# Designing a minibinder for a Notch 1-like protein

The target is neurogenic locus notch homolog protein 1-like, from Amniota.

Target sequence: NLVRWCDSSPCKNGGKCWQTSNHYRCECPSGWTGLYCDVPNVSCEVAARRQGLDVARLCRNSGLCVDRGNTHFCHCQPGYTGSYCEEQVDECSPNPCQNGATCTDYLGGYSCECVAGYHGRNCSEEIKECLSHPCQNGGTCIDLLNTYKCSCPRGTQ

Starting binder: RGKYDMSDEEFRNMFRNDFNRRMRRIGRRGTSEMFEKMFEEFKKLDFEDFDEYYKKFFEILEKFLSQ

Folding the sequences together gives this model.
């Protein structure tokens, strides 16, 4: 309960950090905005010039810079984040997949490759093979992991 | 027209990026359910500038993390 978010100086360019027990916020000084006060209140063109870039390259990874009011904003492609789209999103951290499934990160999302016996978006649901009524001749169906078993009191095939 | 001359999808993407970055920074699990509930509440709001946007973002996040 003594997490000290503000000790790492997460708010840039003179931003003030205010924390609670659950998270923190940045209060940005005049001339700055963004989640961490790292976006200057200037146009896309001015921001790009300050970084020695063409405006088309200010937002990384094919992001699009748009002027809004006295500042700018980057629209990032799926799978990218950051004030200038400089970070790649890892949708598998923390791992959303359950029951030993393999998470694969892709642009704008993730997928789980379920191990046998499980299904659902996060592989959280156990497959119940007996719901398909696979036993014939009056046999009793018993669900097993990734299979089923028929118990037949009469002769079997 | 969406907020800040953004389509609704562009605005949702901006919010998702801020949400994911903050949840990662504080070491909390962000679920799709939490994201959707926050976004539904957030899109009911109007903003005049990004300062106001971030104030509301932090208020709504605190509300959901306090539950």
């Amino acid at each position: 309960n003594l997490v000290r978010w503000c000790d790492s100086s997460p708010c840039k360019n003179g931003g003030k950090c205010w924390q609670t027990s659950n998270h923190y916020r940045c209060e940005c000084p005049s001339g700055w905005t963004g989640l961490y006060c790292d976006v200057p209140n200037v146009s896309c063109e001015v921001a790009a010039r300050r970084q020695g870039l063409d405006v088309a390259r200010l937002c990384r990874n094919s992001g699009l810079c748009v002027d809004r009011g006295n500042t700018h904003f980057c629209h990032c492609q799926p799978g990218y984040t950051g004030s200038y789209c400089e970070e790649q999103v890892d949708e598998c951290s923390p791992n959303p997949c359950q029951n030993g499934a393999t998470c694969t990160d892709y642009l704008g999302g993730y997928s789980c490759e379920c191990v046998a016996g499980y299904h659902g978006r996060n592989c959280s649901e156990e497959i119940k093979e007996c719901l398909s009524h696979p036993c014939q001749n009056g046999g009793t169906c018993i669900d097993l992991l990734n299979t089923y078993k028929c118990s037949c009191p009469r002769g079997t095939q | 027209r969406g907020k800040y001359d953004m389509s609704d999808e562009e605005f949702r993407n901006m919010f998702r990026n801020d949400f994911n970055r903050r949840m990662r920074r504080i070491g909390r699990r962000g679920t799709s359910e939490m994201f959707e509930k926050m976004f539904e509440e957030f899109k009911k709001l109007d903003f005049e500038d990004f300062d106001e946007y971030y104030k509301k973002f932090f208020e709504i996040l605190e509300k959901f993390l306090s539950q």

All structures and effects described here are model predictions, untested by experiment.

## The binder's opening loop and neighbouring helices

Problem: In the starting binder, loop residue Met6 contacts target Phe73 and His75, Glu10 in helix 1 meets target His75, and Tyr54 in helix 3 covers target Gly34 and Leu35. What do M6Q, E10K and Y54F do?

Solution: The ranking is essentially unchanged, so the start remains the running best. Gln6 and Lys10 make little contact, while Phe54 keeps tyrosine's partners, suggesting that the ring provides that packing.

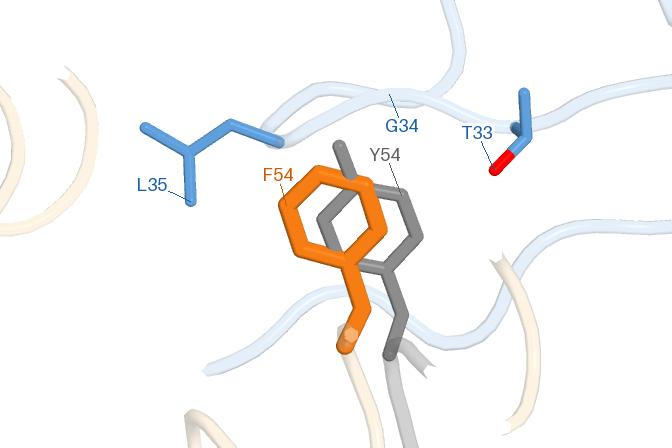
Y54F beside target Gly34 and Leu35, with the old side chain gray, the new one orange and target residues blue. In every panel, a dashed line is a polar contact in that particular model; only those that persist from model to model count as bonds in the text.

Problem: Binder Asp5 grazes target Arg68, Asn13 has no stable partner, and Arg24 brushes target Val89 and Asp90. How does D5G, N13I and R24Y fare?

Solution: This variant is predicted to bind better and becomes the running best. Tyr24 rests on target Ser93, while Gly5 and Ile13 make only glancing contact. Added packing may help, though no substitution is tested alone.

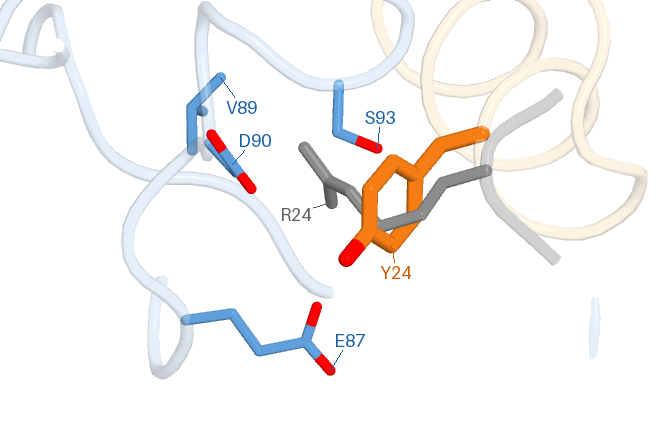
R24Y with target Glu87, Val89, Asp90 and Ser93.

Problem: Binder Tyr4 now touches target Gly69, and Arg21 in helix 1 lies against target Tyr36 and Gly82. What follows from Y4M and R21H?

Solution: The predicted effect is positive, and both are carried forward. Met4 only skims target Arg68. His21 keeps arginine's partners and adds packing and a backbone hydrogen bond with target Thr81, so a compact polar ring may suit this loop.

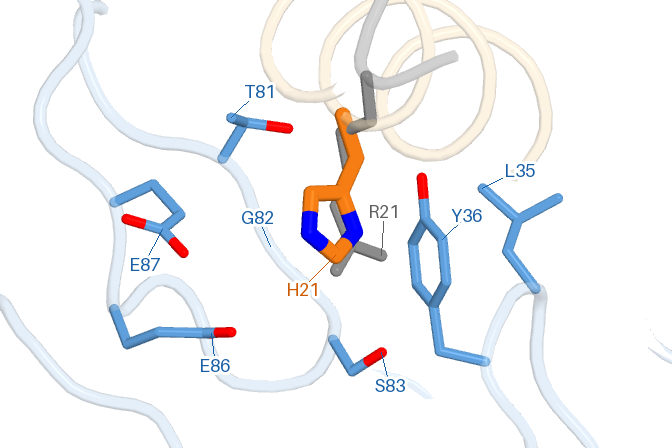
R21H near target Tyr36, Thr81 and Gly82.

## Helices 1 and 3 around target Leu35 and Tyr36

Problem: Binder Arg25 in helix 1 leans on target Tyr36 and forms a salt bridge with Glu87. Binder Leu65 in helix 3 contacts target Asn22 and His23. Do R25I and L65D help or hurt?

Solution: They are expected to hurt and are dropped. Asp65 hydrogen-bonds to target His23 but leaves Asn22. Ile25 still reaches target Tyr36 but has no charge to pair with Glu87, a plausible cost.

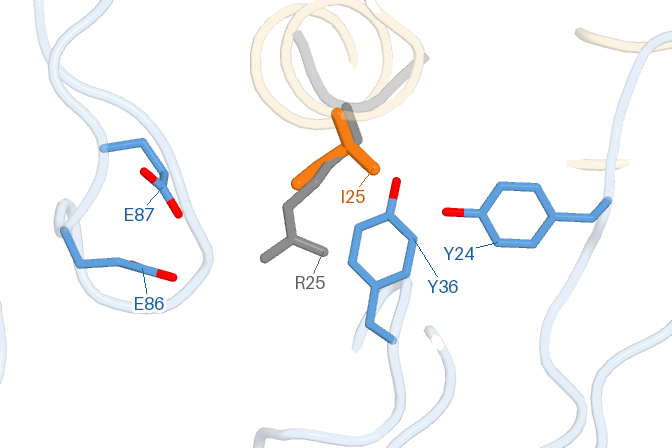
R25I with target Tyr36 and Glu87.

Problem: Binder Phe58 in helix 3 sits against target His23, Arg25 and Leu35. What happens when F58W accompanies R25A, at the binder's salt-bridging arginine?

Solution: The variant ranks far lower. Ala25 loses the bridge and most of its packing. Trp58 hydrogen-bonds to the backbone of target Cys26 but leaves His23, and binder Glu62 loses hydrogen bonds nearby. The larger ring may disturb how helix 3 sits.

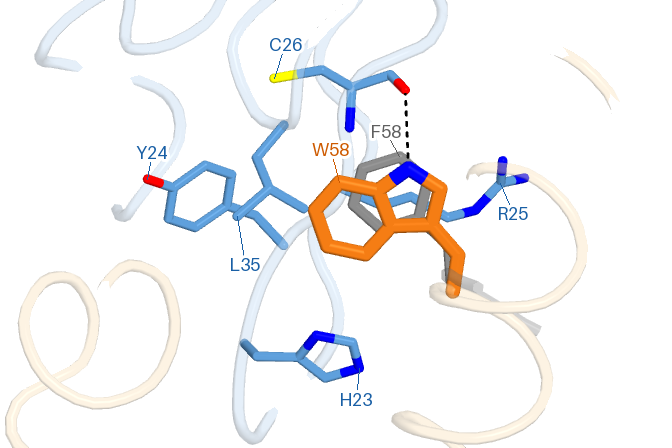
F58W among target His23, Arg25, Cys26 and Leu35.

Problem: In helix 1, binder Met14 touches target Phe73, and Arg22 lies along target Tyr24, hydrogen-bonding to it, backbone included. How do M14I and R22M compare?

Solution: The pair is predicted to impair binding and is discarded. Ile14 keeps its partner, but Met22 trades the hydrogen bonds for contact with target Leu35 and Tyr36. The target strand here probably favors a polar neighbour.

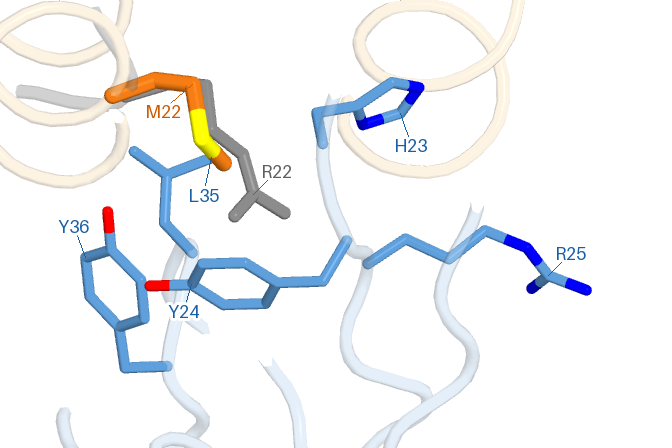
R22M near target Tyr24, Leu35 and Tyr36.

Problem: Binder Arg22 bonds with target Tyr24, and binder Arg25 with target Glu87. What if they change to R22L and R25Y?

Solution: Binding is predicted to be much worse. Leu22 only brushes target Leu35 and Tyr36. Tyr25 hydrogen-bonds to target Ser8 and meets Pro10 and Tyr36, which apparently cannot make up for the arginines' polar links.

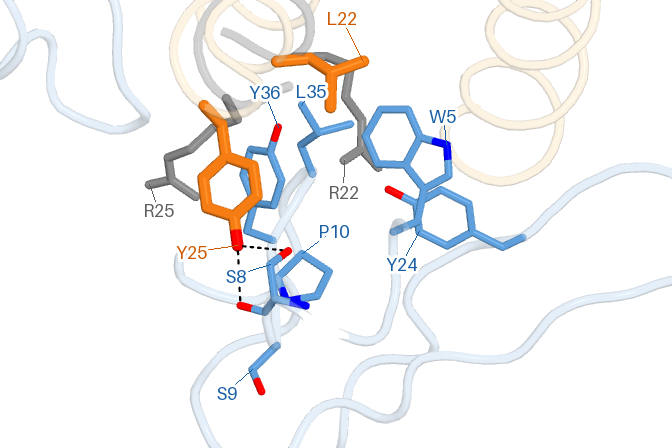
R25Y and R22L with target Ser8, Pro10, Tyr24, Leu35 and Tyr36.

Problem: Binder Met6 contacts target Arg68 and Phe73, Arg22 bonds with target Tyr24, and Phe57 in helix 3 covers target Leu35. Where do M6W, R22K and F57Y rank?

Solution: They rank lower than the running best. Trp6 loses target Phe73, and Tyr57 hardly reaches target Leu35. Lys22 keeps the backbone hydrogen bond to target Tyr24 but not the other contacts there. Any of these losses could contribute.

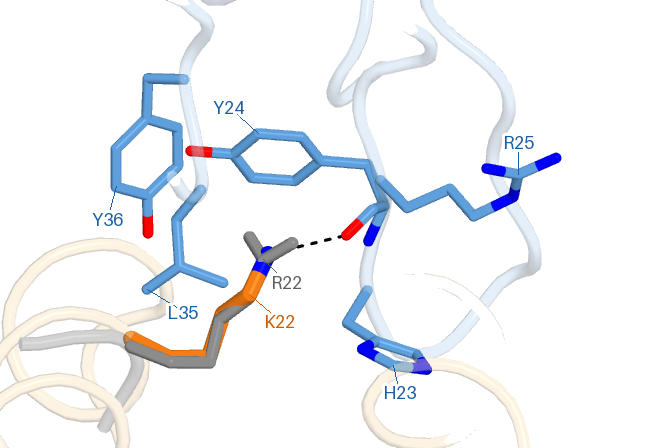
R22K beside target Tyr24 and Leu35.

Problem: Binder His21 meets target Tyr36, Thr81 and Gly82, while binder Phe58 meets target His23, Arg25 and Leu35. What is the effect of H21R and F58L?

Solution: The predicted effect is strongly negative. Yet Arg21 adds salt bridges to target Asp38, Glu86 and Glu87, and Leu58 keeps phenylalanine's partners. These contacts do not explain the drop.

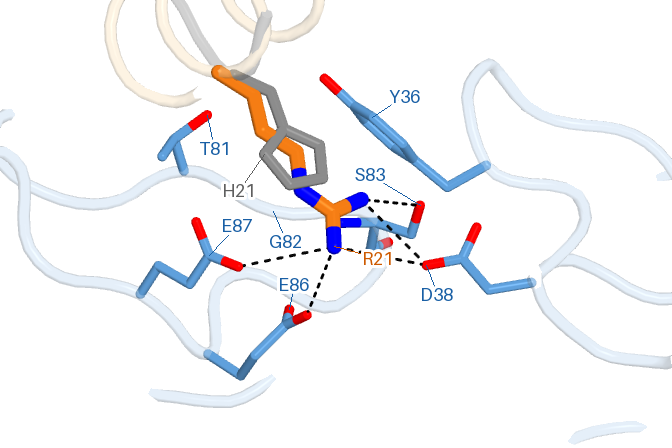
H21R with target Asp38, Thr81, Glu86 and Glu87.

Problem: Binder Phe57 touches target Leu35, Leu61 in helix 3 touches target His23, and binder Arg25 pairs with target Glu87. How does the combination R25Y, F57R and L61F fare?

Solution: It ranks far lower, and no reliable bound arrangement emerges. Losing a salt bridge while placing a charge beside nonpolar target Leu35 could be responsible, but that is conjecture.

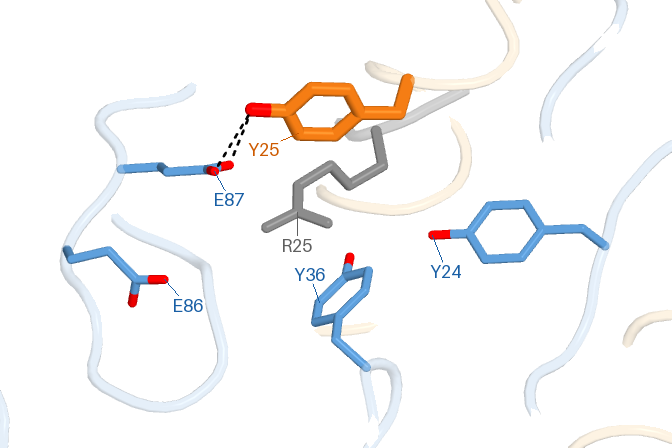
R25Y with target Tyr24, Tyr36, Glu86 and Glu87.

Problem: Binder His21 bonds with target Thr81, and binder Phe58 lies between target His23, Arg25 and Leu35. What do the positively charged H21K and F58R do?

Solution: They are expected to hurt badly, and the binder's placement becomes too uncertain to read contacts. Arginine at binder position 58 might be repelled by target Arg25 and poorly matched to Leu35.

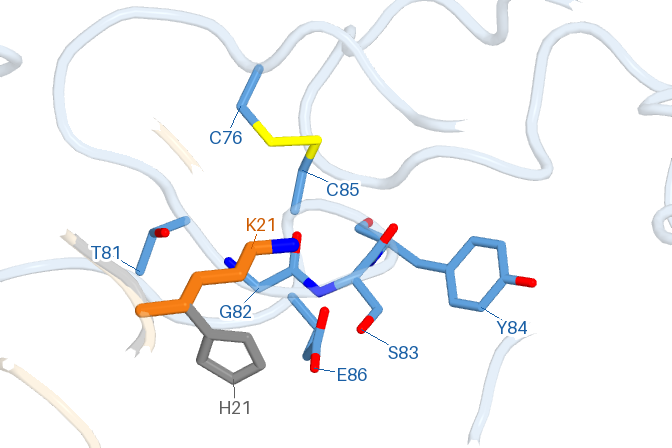
H21K, overlaid on the earlier design's pose, near target Thr81, Gly82 and Ser83.

## Around the target's Thr20 to Tyr24 stretch

Problem: Binder Glu62 in helix 3 hydrogen-bonds to target Thr20, Ser21, Asn22 and His23. What happens with E62D plus R25H, which replaces the binder's partner for target Glu87?

Solution: The variant is predicted to bind worse. His25 keeps target Tyr36 but loses the salt bridge. Asp62 hydrogen-bonds only to target Thr20 and the Asn22 backbone, perhaps being too short to serve the whole loop.

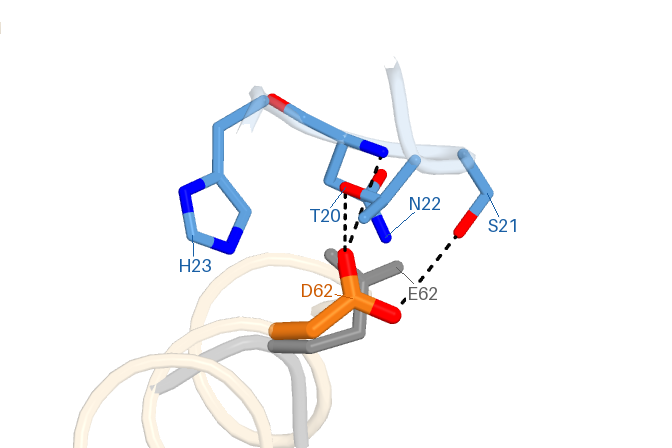
E62D along target Thr20, Ser21, Asn22 and His23.

Problem: Binder Arg25 contacts target Tyr36 and Glu87, and binder Phe58 contacts target His23, Arg25 and Leu35. How do R25F and F58L perform?

Solution: They are predicted to impair binding severely. Phe25 spreads over target Pro10, Tyr24 and Tyr36 without a salt bridge. Leu58 again keeps its neighbours, but both variants carrying it fall far, hinting that the aromatic ring matters.

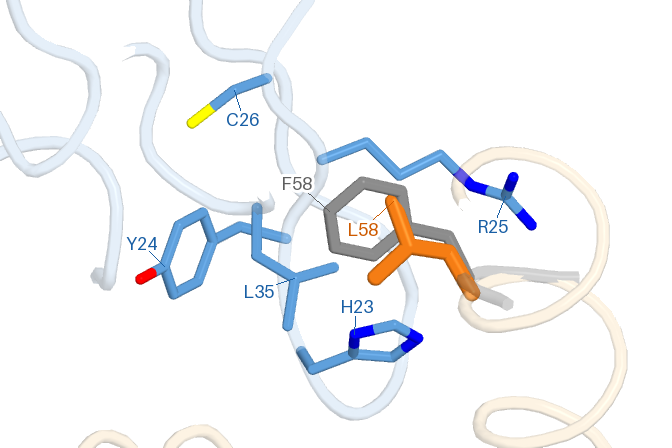
F58L among target His23, Arg25 and Leu35.

Problem: Binder Met14 rests on target Phe73, and binder Arg22 hydrogen-bonds to target Tyr24. What comes of M14L and R22H?

Solution: The variant is predicted to improve binding and becomes the running best. Leu14 stays on target Phe73. His22 keeps the backbone bond and packing with target Tyr24, and hydrogen-bonds to His23 and Tyr36. Its ring may combine polarity and packing better than methionine, leucine or lysine, although M14L could also contribute.

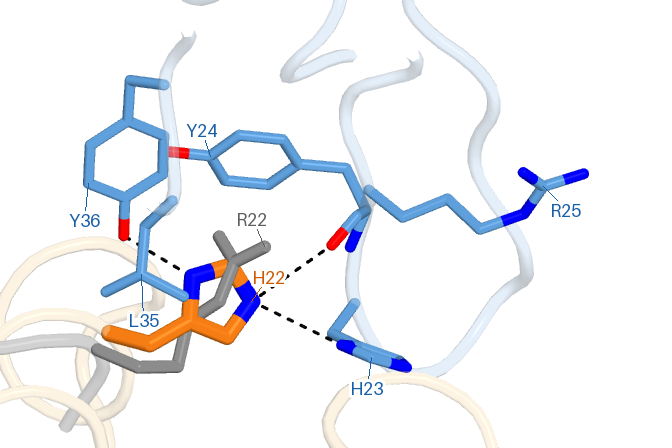
R22H with target His23, Tyr24 and Tyr36.

## Target Leu35 and the flanking contacts

Problem: Binder Asp18 in helix 1 touches target Leu35, Tyr54 covers target Gly34 and Leu35, and binder Arg25 still pairs with target Glu87. What do D18Y, R25I and Y54L bring?

Solution: The predicted effect is sharply negative. Tyr18 keeps target Leu35, but Leu54 loses it, and Ile25 contacts target Tyr24 and Tyr36 without bridging to Glu87. Both losses are plausible causes.

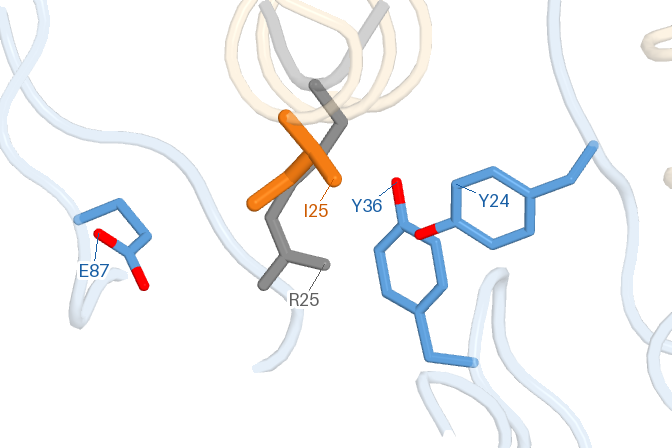
R25I near target Tyr24, Tyr36 and Glu87.

Problem: Binder Met6 contacts target Arg68 and Phe73, Phe57 contacts target Leu35, and Leu65 contacts target Asn22 and His23. How do M6F, F57V and L65I rank?

Solution: They rank lower and are dropped. Phe6 and Ile65 retain their partners, but Val57 scarcely reaches target Leu35, and binder Phe58 and Leu61 lose target His23. Smaller or β-branched side chains may loosen the fit of helix 3.

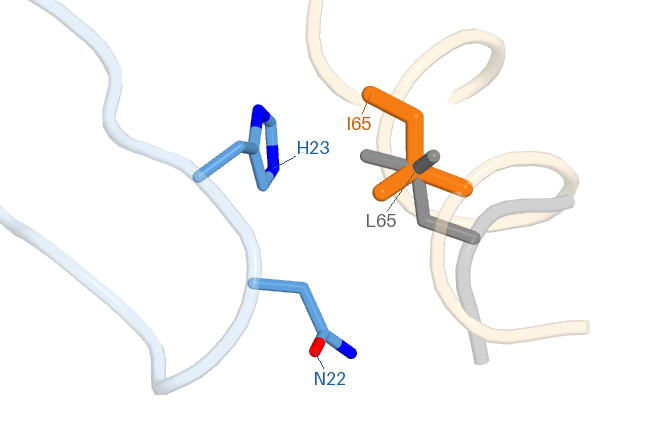
L65I beside target Asn22 and His23.

## What this target wants from a binder

The overall best design carries D5G, N13I, R24Y, Y4M, R21H, M14L and R22H. It ranks far higher than the start, with a confidently predicted interface.

Final binder: RGKMGMSDEEFRILFRNDFNHHMYRIGRRGTSEMFEKMFEEFKKLDFEDFDEYYKKFFEILEKFLSQ

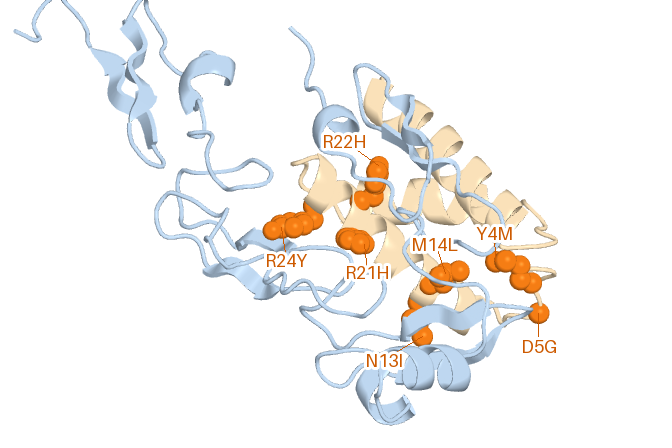
The final complex, with the target pale blue, the binder pale orange and side chains changed from the start as orange spheres.

Because substitutions always came in groups, preferences at individual positions are inferences.

In helix 1, the predictions favor histidine at binder position 21, against target Thr81 and Gly82, and at 22, hydrogen-bonding to target His23, Tyr24 and Tyr36. They favor arginine at binder position 25, opposite target Glu87: every variant replacing it ranks lower.

In helix 3, they favor aromatic rings at binder positions 54, 57 and 58 around target Leu35, with tyrosine or phenylalanine at 54 and phenylalanine at the other two. Binder Glu62 supplies hydrogen bonds to the target's Thr20 loop, while Leu61 and Leu65 cover target His23. On the other flank, nonpolar binder Met6 and Leu14 meet target Phe73.

The predictions argue against nonpolar side chains at binder position 22, losing the charge at 25, shortening 62, and resizing or charging 57 and 58.